The starting design is an antibody Fv that sits against a helix and the neighbouring strands of a bacterial dodecin domain-containing protein.

Starting design: VH: QVQLVQSGAEVKKPGSSVKVSCKASGYTFERYGISWVRQAPGQGLEYLGIIKLIFFFINYNEKFKGRVTITADKSTSTAYMELSSLRSEDTAVYYCARFTDIIDDGEPNVAVWGQGTMVTVSS VL: DVVMTQSPLSLPVTLGQPASISCRSSQSLLFSSGKADLYWFQQRPGQSPRRLIYEGSNRDSGVPDRFSGSGSGTDFTLKISRVEAEDVGVYYCMQDDEQPYTFGQGTKLEIK

Target: MSTVVKVIEINAASKKGLEDAVAGGLKKVSKSVKNIKGAWVNGIKVVTNDDGSIDEWRVDLKVSFLVS

Computed backbone of the complex, before any changes:
């Protein structure tokens, strides 16, 4: 039985914070795969309100998982 | 523009099988899941299953376990749903749809349904 | 399976008046980003369904702003602030929190 590591890029967002955005993104991937091996937080950006307060954290993730 | 186009209507005998095609255009086919949903005359929507090529993931509604087979051909951007051992209660319009995804960025989240394929099962 | 229960199943409304459709799930649909795995679809007579709301409250492109989705956890509401003739049809909620995806029974909206 051969094991293949697959890497996908996804985007995720949260109004609560950076950690929540990452966790939410990984949770969505976990609905479709069992063997998530990790993720690289490839980019972080924020959307702000007109007064400069943070509206939303956005992240780009490279997620690795095993395919058997 | 994102589009799903399904094969034409079919009339089938009980005990036979039907295979409905769903050709996608206007987007990177393997990046989004294709769901199959049916609707019997005058009834609500009923989920059959989904294929997500990028995740190597297929799931079937247990209600149809053993009778539904969902496949896809990336080279033709076409998904297929086959329902075997047909019964009169399988008479319905069958839809393919792209209506959820895992991407939440600044781009519009797009949902599309095929036009539907009427499958009539009669003796 | 996650059970989705809609009410009412039949909704006659006077043209120009508000309408409200409830959807309850048998388990929480909230995930960690403050979004819900809850969707609303509209099916006009003789047509394929059309998504109106995704992730609980986000309106699809081209959907009039008289449609809004709200709710949290297990209780969700679709509101139409002023019903128009084109709004006639059947409305479905759906969850994608876990397989199999499940729909509510549908709410048939009609003009009185």
């Amino acid at each position: 039985m051969s094991t293949v590591v697959k890497v996908i890029e996804i985007n995720a967002a949260s109004k609560k914070g950076l950690e929540d955005a990452v966790a939410g993104g990984l949770k969505k991937v976990s609905k479709s795969v069992k063997n998530i091996k990790g993720a690289w937080v490839n980019g972080i950006k924020v959307v702000t309100n007109d007064d400069g307060s943070i509206d939303e954290w956005r992240v780009d993730l490279k997620v690795s998982f095993l395919v058997s | 523009q994102v589009q799903l186009v399904q094969s034409g209507a079919e009339v089938k005998k009980p005990g036979s099988s039907v295979k409905v095609s769903c050709k996608a255009s206007g987007y990177t086919f393997e990046r989004y899941g294709i769901s199959w949903v049916r609707q019997a005359p005058g009834q609500g929507l009923e989920y059959l299953g989904i294929i997500k090529l990028i995740f190597f993931f297929i799931n079937y509604n247990e209600k149809f376990k053993g009778r539904v087979t969902i496949t896809a051909d990336k080279s033709t951007s076409t998904a297929y749903m086959e329902l075997s051992s047909l019964r009169s209660e399988d008479t319905a319009v069958y839809y393919c749809a792209r209506f959820t995804d895992i991407i939440d960025d600044g781009e519009p989240n797009v949902a599309v349904w095929g036009q539907g394929t009427m499958v009539t099962v009669s003796s | 399976d996650v059970v989705m229960t809609q009410s009412p199943l039949s909704l006659p409304v006077t043209l120009g008046q508000p309408a409200s459709i409830s959807c309850r799930s048998s388990q929480s649909l909230l995930f960690s980003s403050g979004k819900a795995d809850l969707y609303w679809f509209q099916q006009r007579p003789g047509q394929s369904p059309r998504r109106l709301i995704y992730e609980g409250s986000n309106r699809d492109s081209g959907v009039p702003d008289r449609f809004s989705g709200s709710g949290s956890g297990t209780d969700f509401t679709l509101k139409i602030s002023r019903v128009e003739a084109e709004d006639v049809g059947v409305y479905y909620c759906m969850q994608d929190d876990e397989q199999p995806y499940t729909f509510g029974q549908g709410t048939k909206l009609e003009i009185k």

Binder residues are marked VH or VL and numbered sequentially along each chain; residues with no chain label are the target's. All structures and effects here come from computation, not experiment.

In CDR-H2, VH F55 rests on a largely hydrophobic patch formed by I8, V29, S32, V33 and F65. CDR-H3 runs beside the strand carrying I10 and N11. The light chain faces the helix, where VL F31 lies against K27 and K28, VL D37 forms a salt bridge with K31, and VL E55 forms one with K28.

Q: What does VH F57→W do in CDR-H2?

A: Predicted binding is weaker. The phenylalanine rests against S32 on the target helix. The larger indole may fit poorly there, but the mutant cannot be placed reliably, so its contacts are unknown.

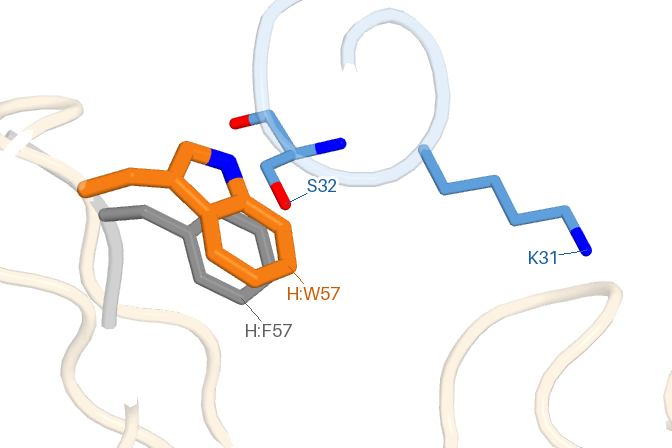
VH F57→W near target K31 and S32, with the old side chain gray, the new one orange and target residues blue. These views use one predicted model apiece and draw its polar contacts as dashes; the text follows the consensus of the predictions, so the two can differ.

Q: How does VH K52→Q fare together with VL K35→Y?

A: This mutant is a poorer predicted binder than the start. VH K52 hydrogen-bonds to S32, while VL K35 grazes A13 and E56. Losing either lysine could matter, and no dependable model of the new complex shows which does.

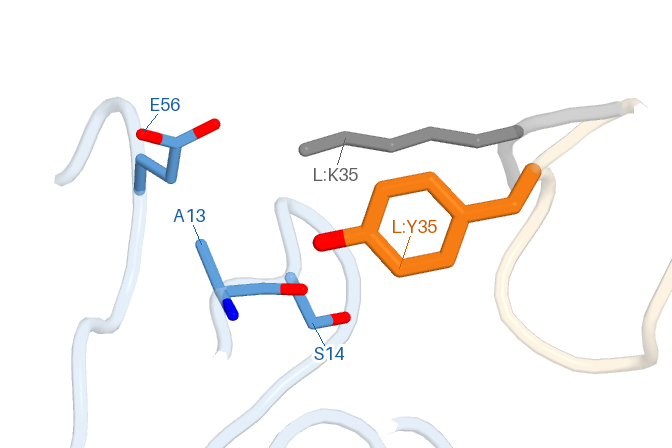
VL K35→Y near target A13, S14 and E56, with the mutant laid onto the earlier design's pose.

Q: What follows from VH R31→Y with VL F31→E?

A: Predicted binding is far weaker, and the pose is uncertain. VH R31 only brushes E9, whereas VL F31 lies against K27 and K28. Glutamate complements their charge but probably cannot replace a ring against their hydrocarbon stems. The VH substitution may also contribute.

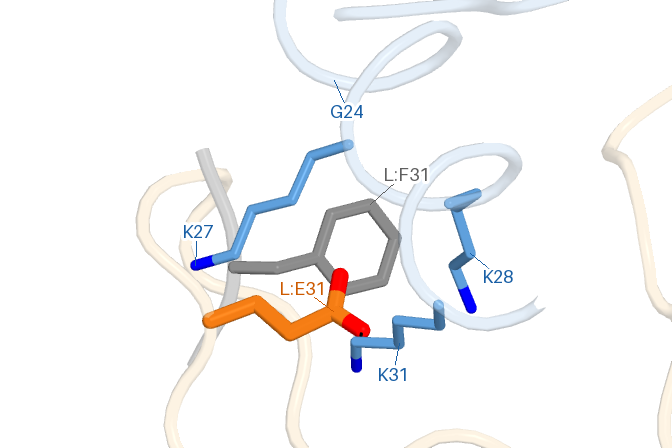
VL F31→E with target G24, K27, K28 and K31.

Q: What is the effect of VH D104→T in CDR-H3?

A: The predicted effect is positive, and this mutant becomes the best design so far. The aspartate's backbone hydrogen-bonds to that of N11. Threonine only skims E9 and N11, and VH I103 takes over the bond. VL S32 also trades its hydrogen bond to the G24 backbone for one to D20. Removing a negative charge near E9 may help, although VH D105 now lies close to that glutamate.

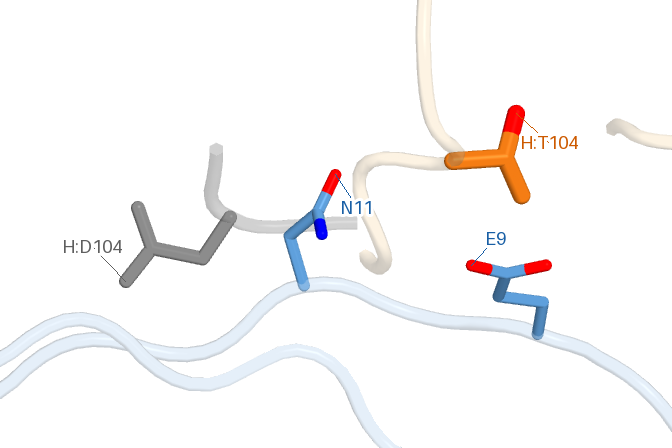
VH D104→T beside target E9 and N11, with the old binder laid onto the new pose.

Q: With VH T104 carried forward, what does VL F31→V do?

A: It weakens predicted binding. The ring covers K27 and K28, but the short, branched valine scarcely reaches K27 and K31. Nearby, VL S32 loses its bond to D20 and VL S33 its contact with K16, suggesting that the ring helps seat CDR-L1.

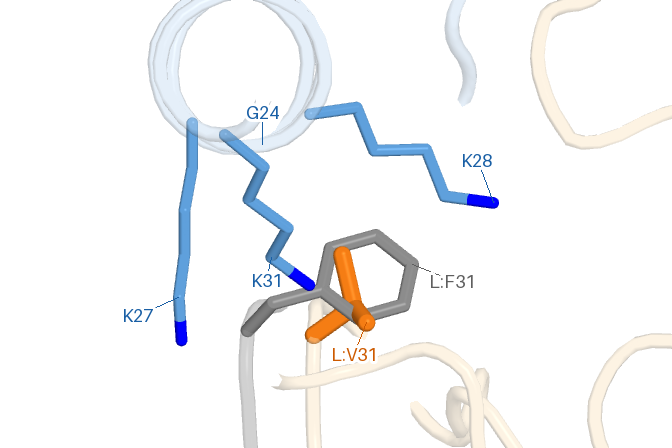
VL F31→V beside target G24, K27, K28 and K31.

Q: How does a mutant with VL S32→G and VL D97→Q compare?

A: It is a poorer predicted binder than the best design so far. The serine's hydrogen bond to D20 and the aspartate's salt bridge to K31 both go, and neither replacement holds a lasting contact. VL D96 pairs with K31 instead, apparently without making up the loss.

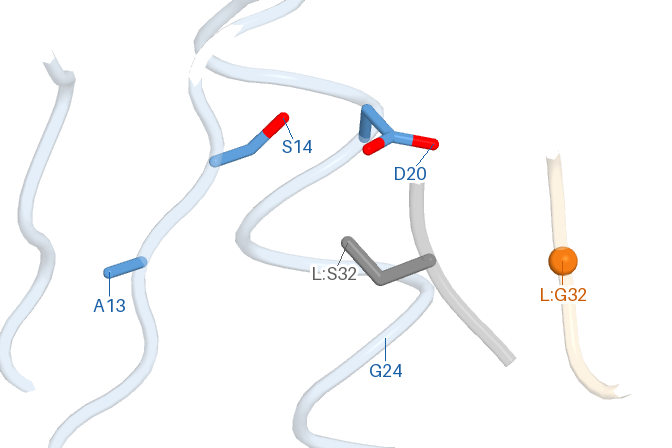
VL S32→G with target A13, S14, D20 and G24.

Q: What about VL F31→M combined with VL D97→Y?

A: The predicted effect is strongly negative. The substitutions remove the ring against K27 and K28 and the charge that pairs with K31. Disturbing both holds on the helix could explain the large drop, though the mutant's own placement is unresolved.

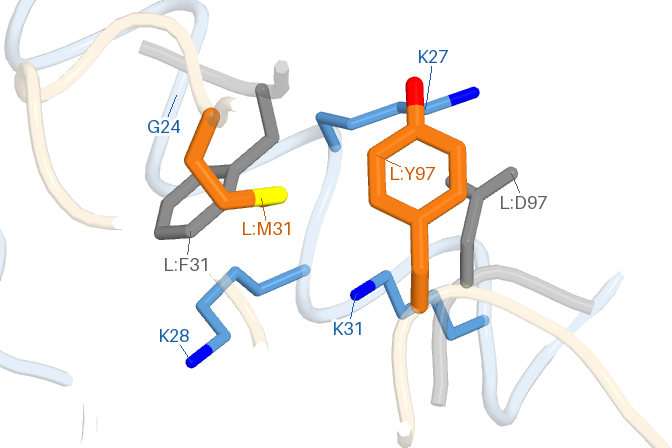
VL F31→M and VL D97→Y with target G24, K27, K28 and K31.

Q: What happens with VL K35→D and VL Y39→D in CDR-L1?

A: Predicted binding is weaker, and no reliable pose emerges. In the best design so far, VL K35 hydrogen-bonds to the A13 backbone and VL Y39 lightly touches K28. An aspartate replacing the lysine might be repelled by E56, but the pair does not separate that effect from losing the tyrosine.

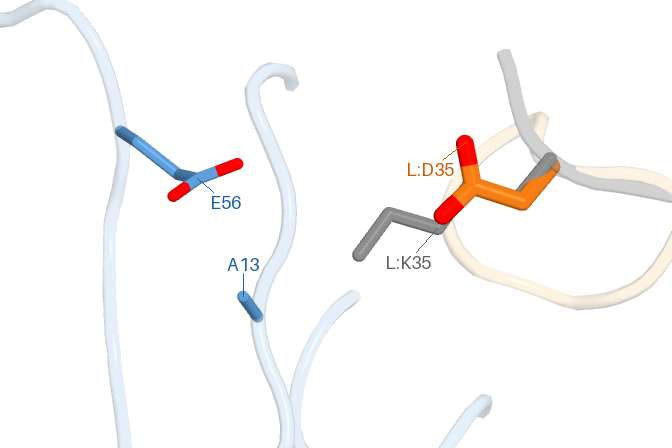
VL K35→D near target A13 and E56, with the mutant overlaid on the earlier design's pose.

Q: How do VH D101→E and VL F31→W perform together?

A: They give a poorer predicted binder. Tryptophan keeps the contacts with K27 and K28 and adds G24, but glutamate loses the backbone hydrogen bond from VH D101 to K28. VH I54 also leaves I8, and VH F55 leaves F65. Either larger side chain may be shifting the Fv.

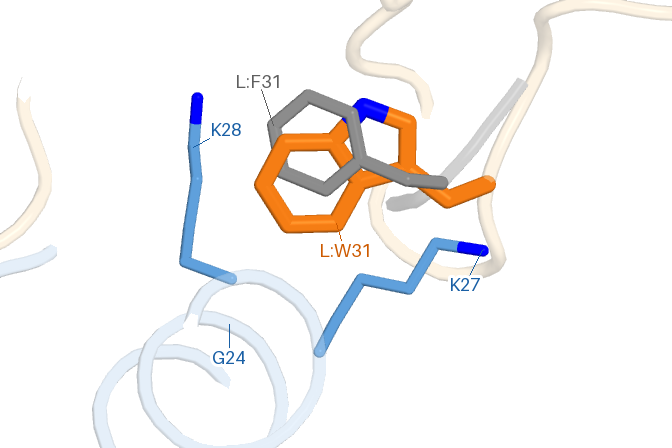
VL F31→W against target G24, K27 and K28, with the old binder overlaid on the new pose.

Q: What comes of VH F55→Y with VL D37→E?

A: Predicted binding is much weaker. VH F55 occupies the hydrophobic patch, and VL D37 pairs with K31. A hydroxyl may be costly to bury, and a longer acid may misalign the salt bridge. Without a trustworthy pose, both remain inferences.

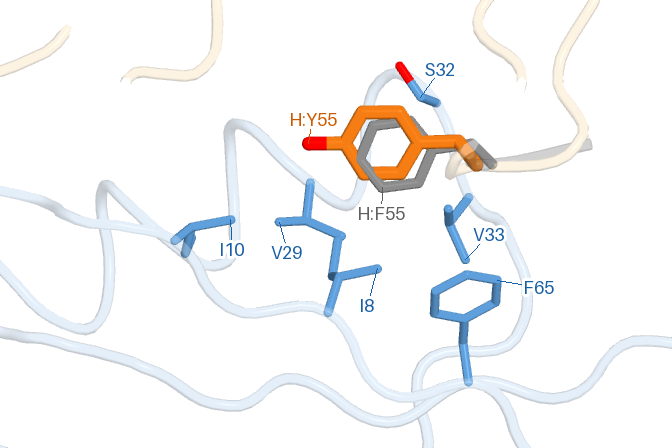
VH F55→Y among target I8, I10, V29, S32, V33 and F65.

Q: What does VL D96→A do in CDR-L3?

A: Predicted binding is about the same, and the substitution is not kept. Aspartate and alanine both merely graze K31, so this side chain seems dispensable here. Elsewhere, CDR-L1 loses hydrogen bonds to D20 and A13, while packing is gained at N11 and A13.

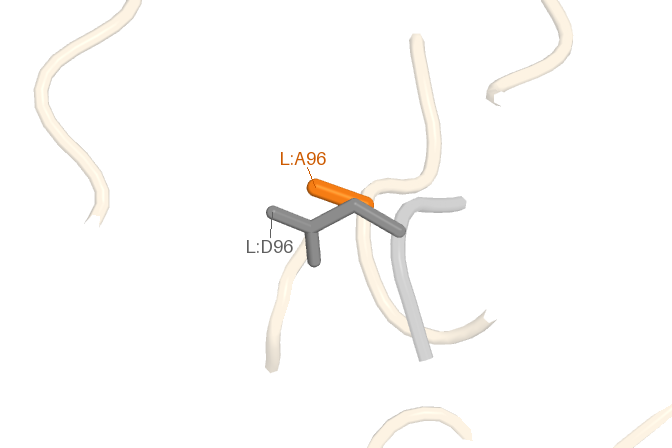
VL D96→A, with no target residue close enough to be drawn.

Q: And VH I54→Y in CDR-H2?

A: The predicted effect is neutral, so isoleucine stays. Tyrosine preserves the packing against I8 and adds a hydrogen bond to the E9 backbone, while VL K35 gains a salt bridge with E56. The loss of CDR-L1 hydrogen bonds to D20 and A13 may offset these gains.

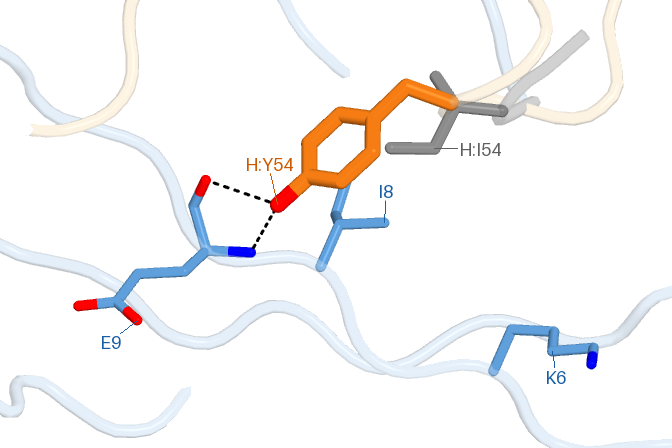
VH I54→Y alongside target K6, I8 and E9.

Q: What is the result of VH F56→D with VH D105→K?

A: Predicted binding is stronger, making this the best design so far. VH D105 sits near the like-charged E9, whereas lysine lies against E9 and hydrogen-bonds to it backbone to backbone. VH D56 gives up most of the ring's contact with K6 and V67, but the VH I54 backbone gains a bond to K6. Better charge matching is plausible at both sites, so neither substitution earns sole credit.

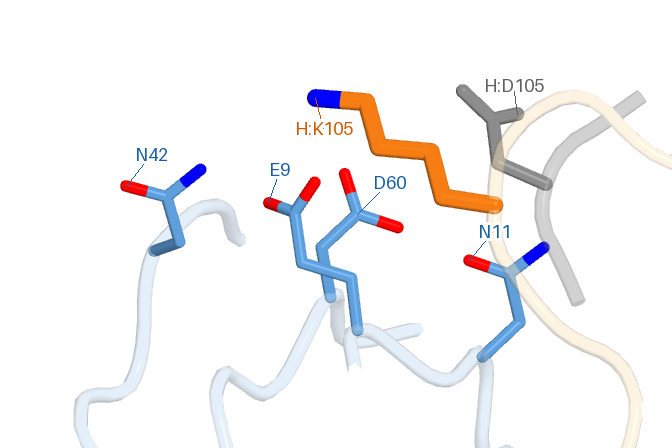
VH D105→K with target E9, N11, N42 and D60.

Q: With VH D56 and VH K105 also carried forward, how does VL S32→K fare?

A: The mutant is a poorer predicted binder. Serine sits lightly against A13, D20 and G24; lysine brushes K16 and D20 without forming a salt bridge. VL L30 loses its backbone bond to K27, VL S33 its contact with K16, and VL D97 its salt bridge to K31. The long side chain may displace the loop.

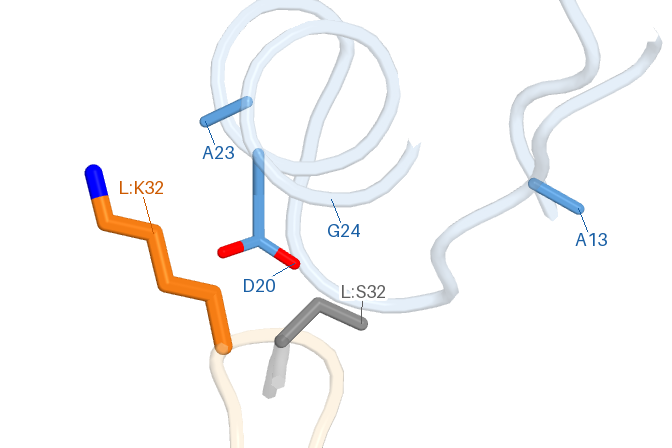
VL S32→K near target A13, D20, A23 and G24.

Q: What about VL S32→R together with VL S33→H?

A: The predicted effect is negative. Arginine forms a salt bridge with D20 and lies against A23 and K27. Histidine keeps the contact with K16 but loses the backbone bond from VL S33 to D20, and the backbone bond to K27 passes from VL L30 to VL F31. Given the gains, the contacts do not clearly explain the result.

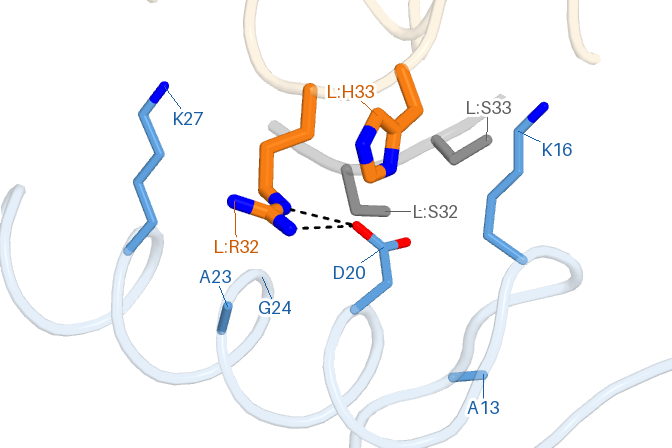
VL S32→R and VL S33→H with target A13, K16, D20, A23, G24 and K27.

Q: How does VL D97→H compare with the best design so far?

A: Predicted binding is essentially unchanged, and aspartate is retained. Histidine loses the salt bridge to K31 and only skims K27 and K31. VL D96 picks up that bridge, which suggests that the neighbouring acids can stand in for each other.

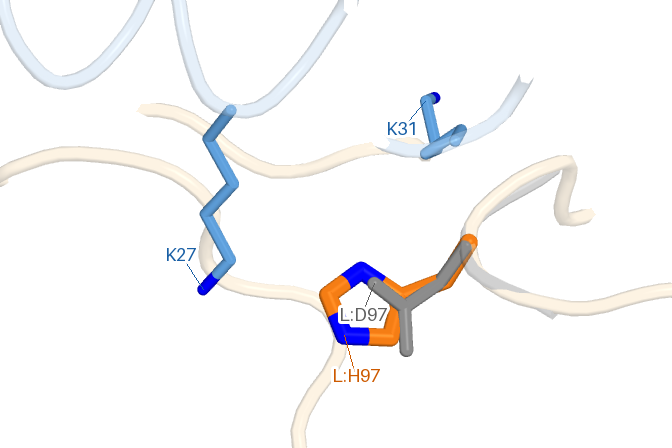
VL D97→H beside target K27 and K31.

Q: What do VH I102→Y and VL K35→I do together?

A: They make predicted binding weaker. VH I102 nestles among I10, K28 and V29, while tyrosine meets I8 and K28 and leaves the other two. VL K35 touches A13 and pairs with E56, while isoleucine just brushes G24. CDR-L1 also loses backbone bonds to K27 and D20. Poorer shape fit, the lost charge pair or both could be responsible.

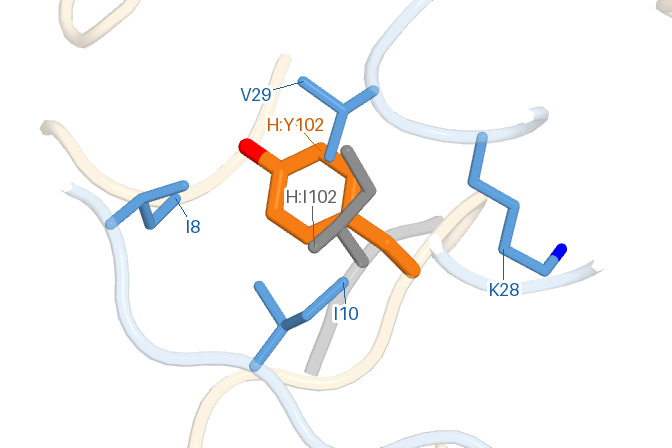
VH I102→Y among target I8, I10, K28 and V29.

Q: What happens with VH F55→W and VL G34→D?

A: This mutant is a better predicted binder, and both substitutions are kept. Phenylalanine at this stage contacts V29, S32, V33 and F65; the broader indole also reaches I8 and I10. Glycine has no lasting contact, whereas aspartate hydrogen-bonds to S14 and the K15 backbone, despite lying near the acidic D20 and E56. VL S33 adds a bond to D20. Fuller packing and the new polar contacts may both contribute.

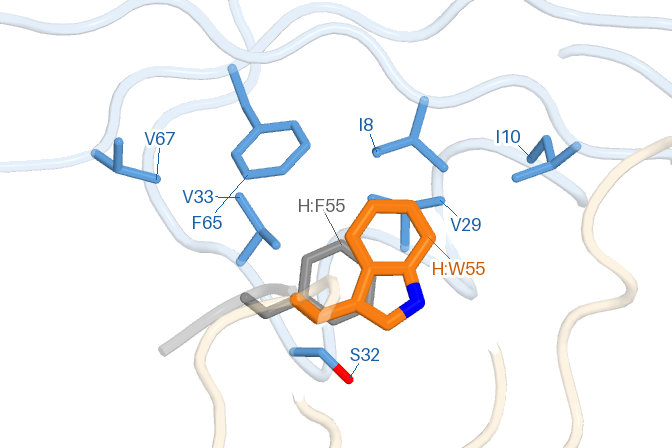
VH F55→W among target I8, I10, V29, S32, V33, F65 and V67.

The best design overall carries VH F55→W, VH F56→D, VH D104→T, VH D105→K and VL G34→D. Its predicted binding is far stronger than that of the start, and its interface is modelled with moderate confidence.

Final design: VH: QVQLVQSGAEVKKPGSSVKVSCKASGYTFERYGISWVRQAPGQGLEYLGIIKLIWDFINYNEKFKGRVTITADKSTSTAYMELSSLRSEDTAVYYCARFTDIITKGEPNVAVWGQGTMVTVSS VL: DVVMTQSPLSLPVTLGQPASISCRSSQSLLFSSDKADLYWFQQRPGQSPRRLIYEGSNRDSGVPDRFSGSGSGTDFTLKISRVEAEDVGVYYCMQDDEQPYTFGQGTKLEIK

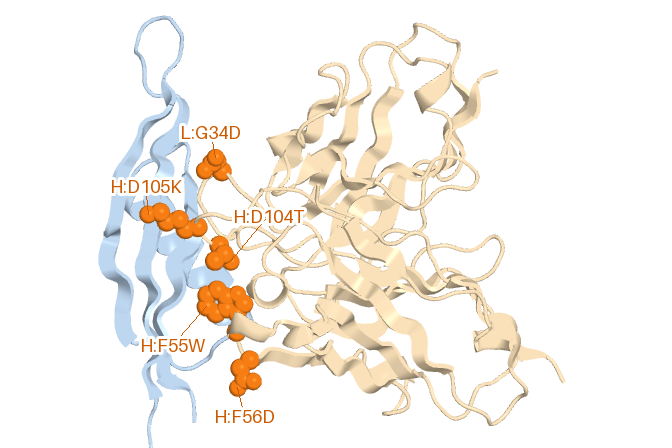
The whole final complex, with the target pale blue, the binder pale orange and side chains that differ from the start as orange spheres.

Against this target, the predictions favor nonpolar side chains where helix meets strand: a large aromatic at VH 55 and isoleucine at VH 102, with VH K52 and VH F57 beside target S32. VH 54 accepts isoleucine or tyrosine. In CDR-H3 they favor backbone pairing with E9 and N11 and less negative charge, with threonine at VH 104 and lysine at VH 105, which bridges to E9 and D60 in the final model.

On the helix, they favor phenylalanine at VL 31 against the lysine stems, and acids at VH 101, VL 37 and either VL 96 or VL 97 to meet K28 and K31. CDR-L1 does best with serines at VL 32 and VL 33, aspartate at VL 34 and lysine at VL 35 facing E56.

The clearest things to avoid are a small side chain such as valine at VL 31, a long basic one at VL 32 and tryptophan at VH 57. Tyrosine at VH 55 or VH 102 also looks unfavorable, but that caution, like the support for VH W55, VH D56, VH K105 and VL D34, rests only on paired substitutions.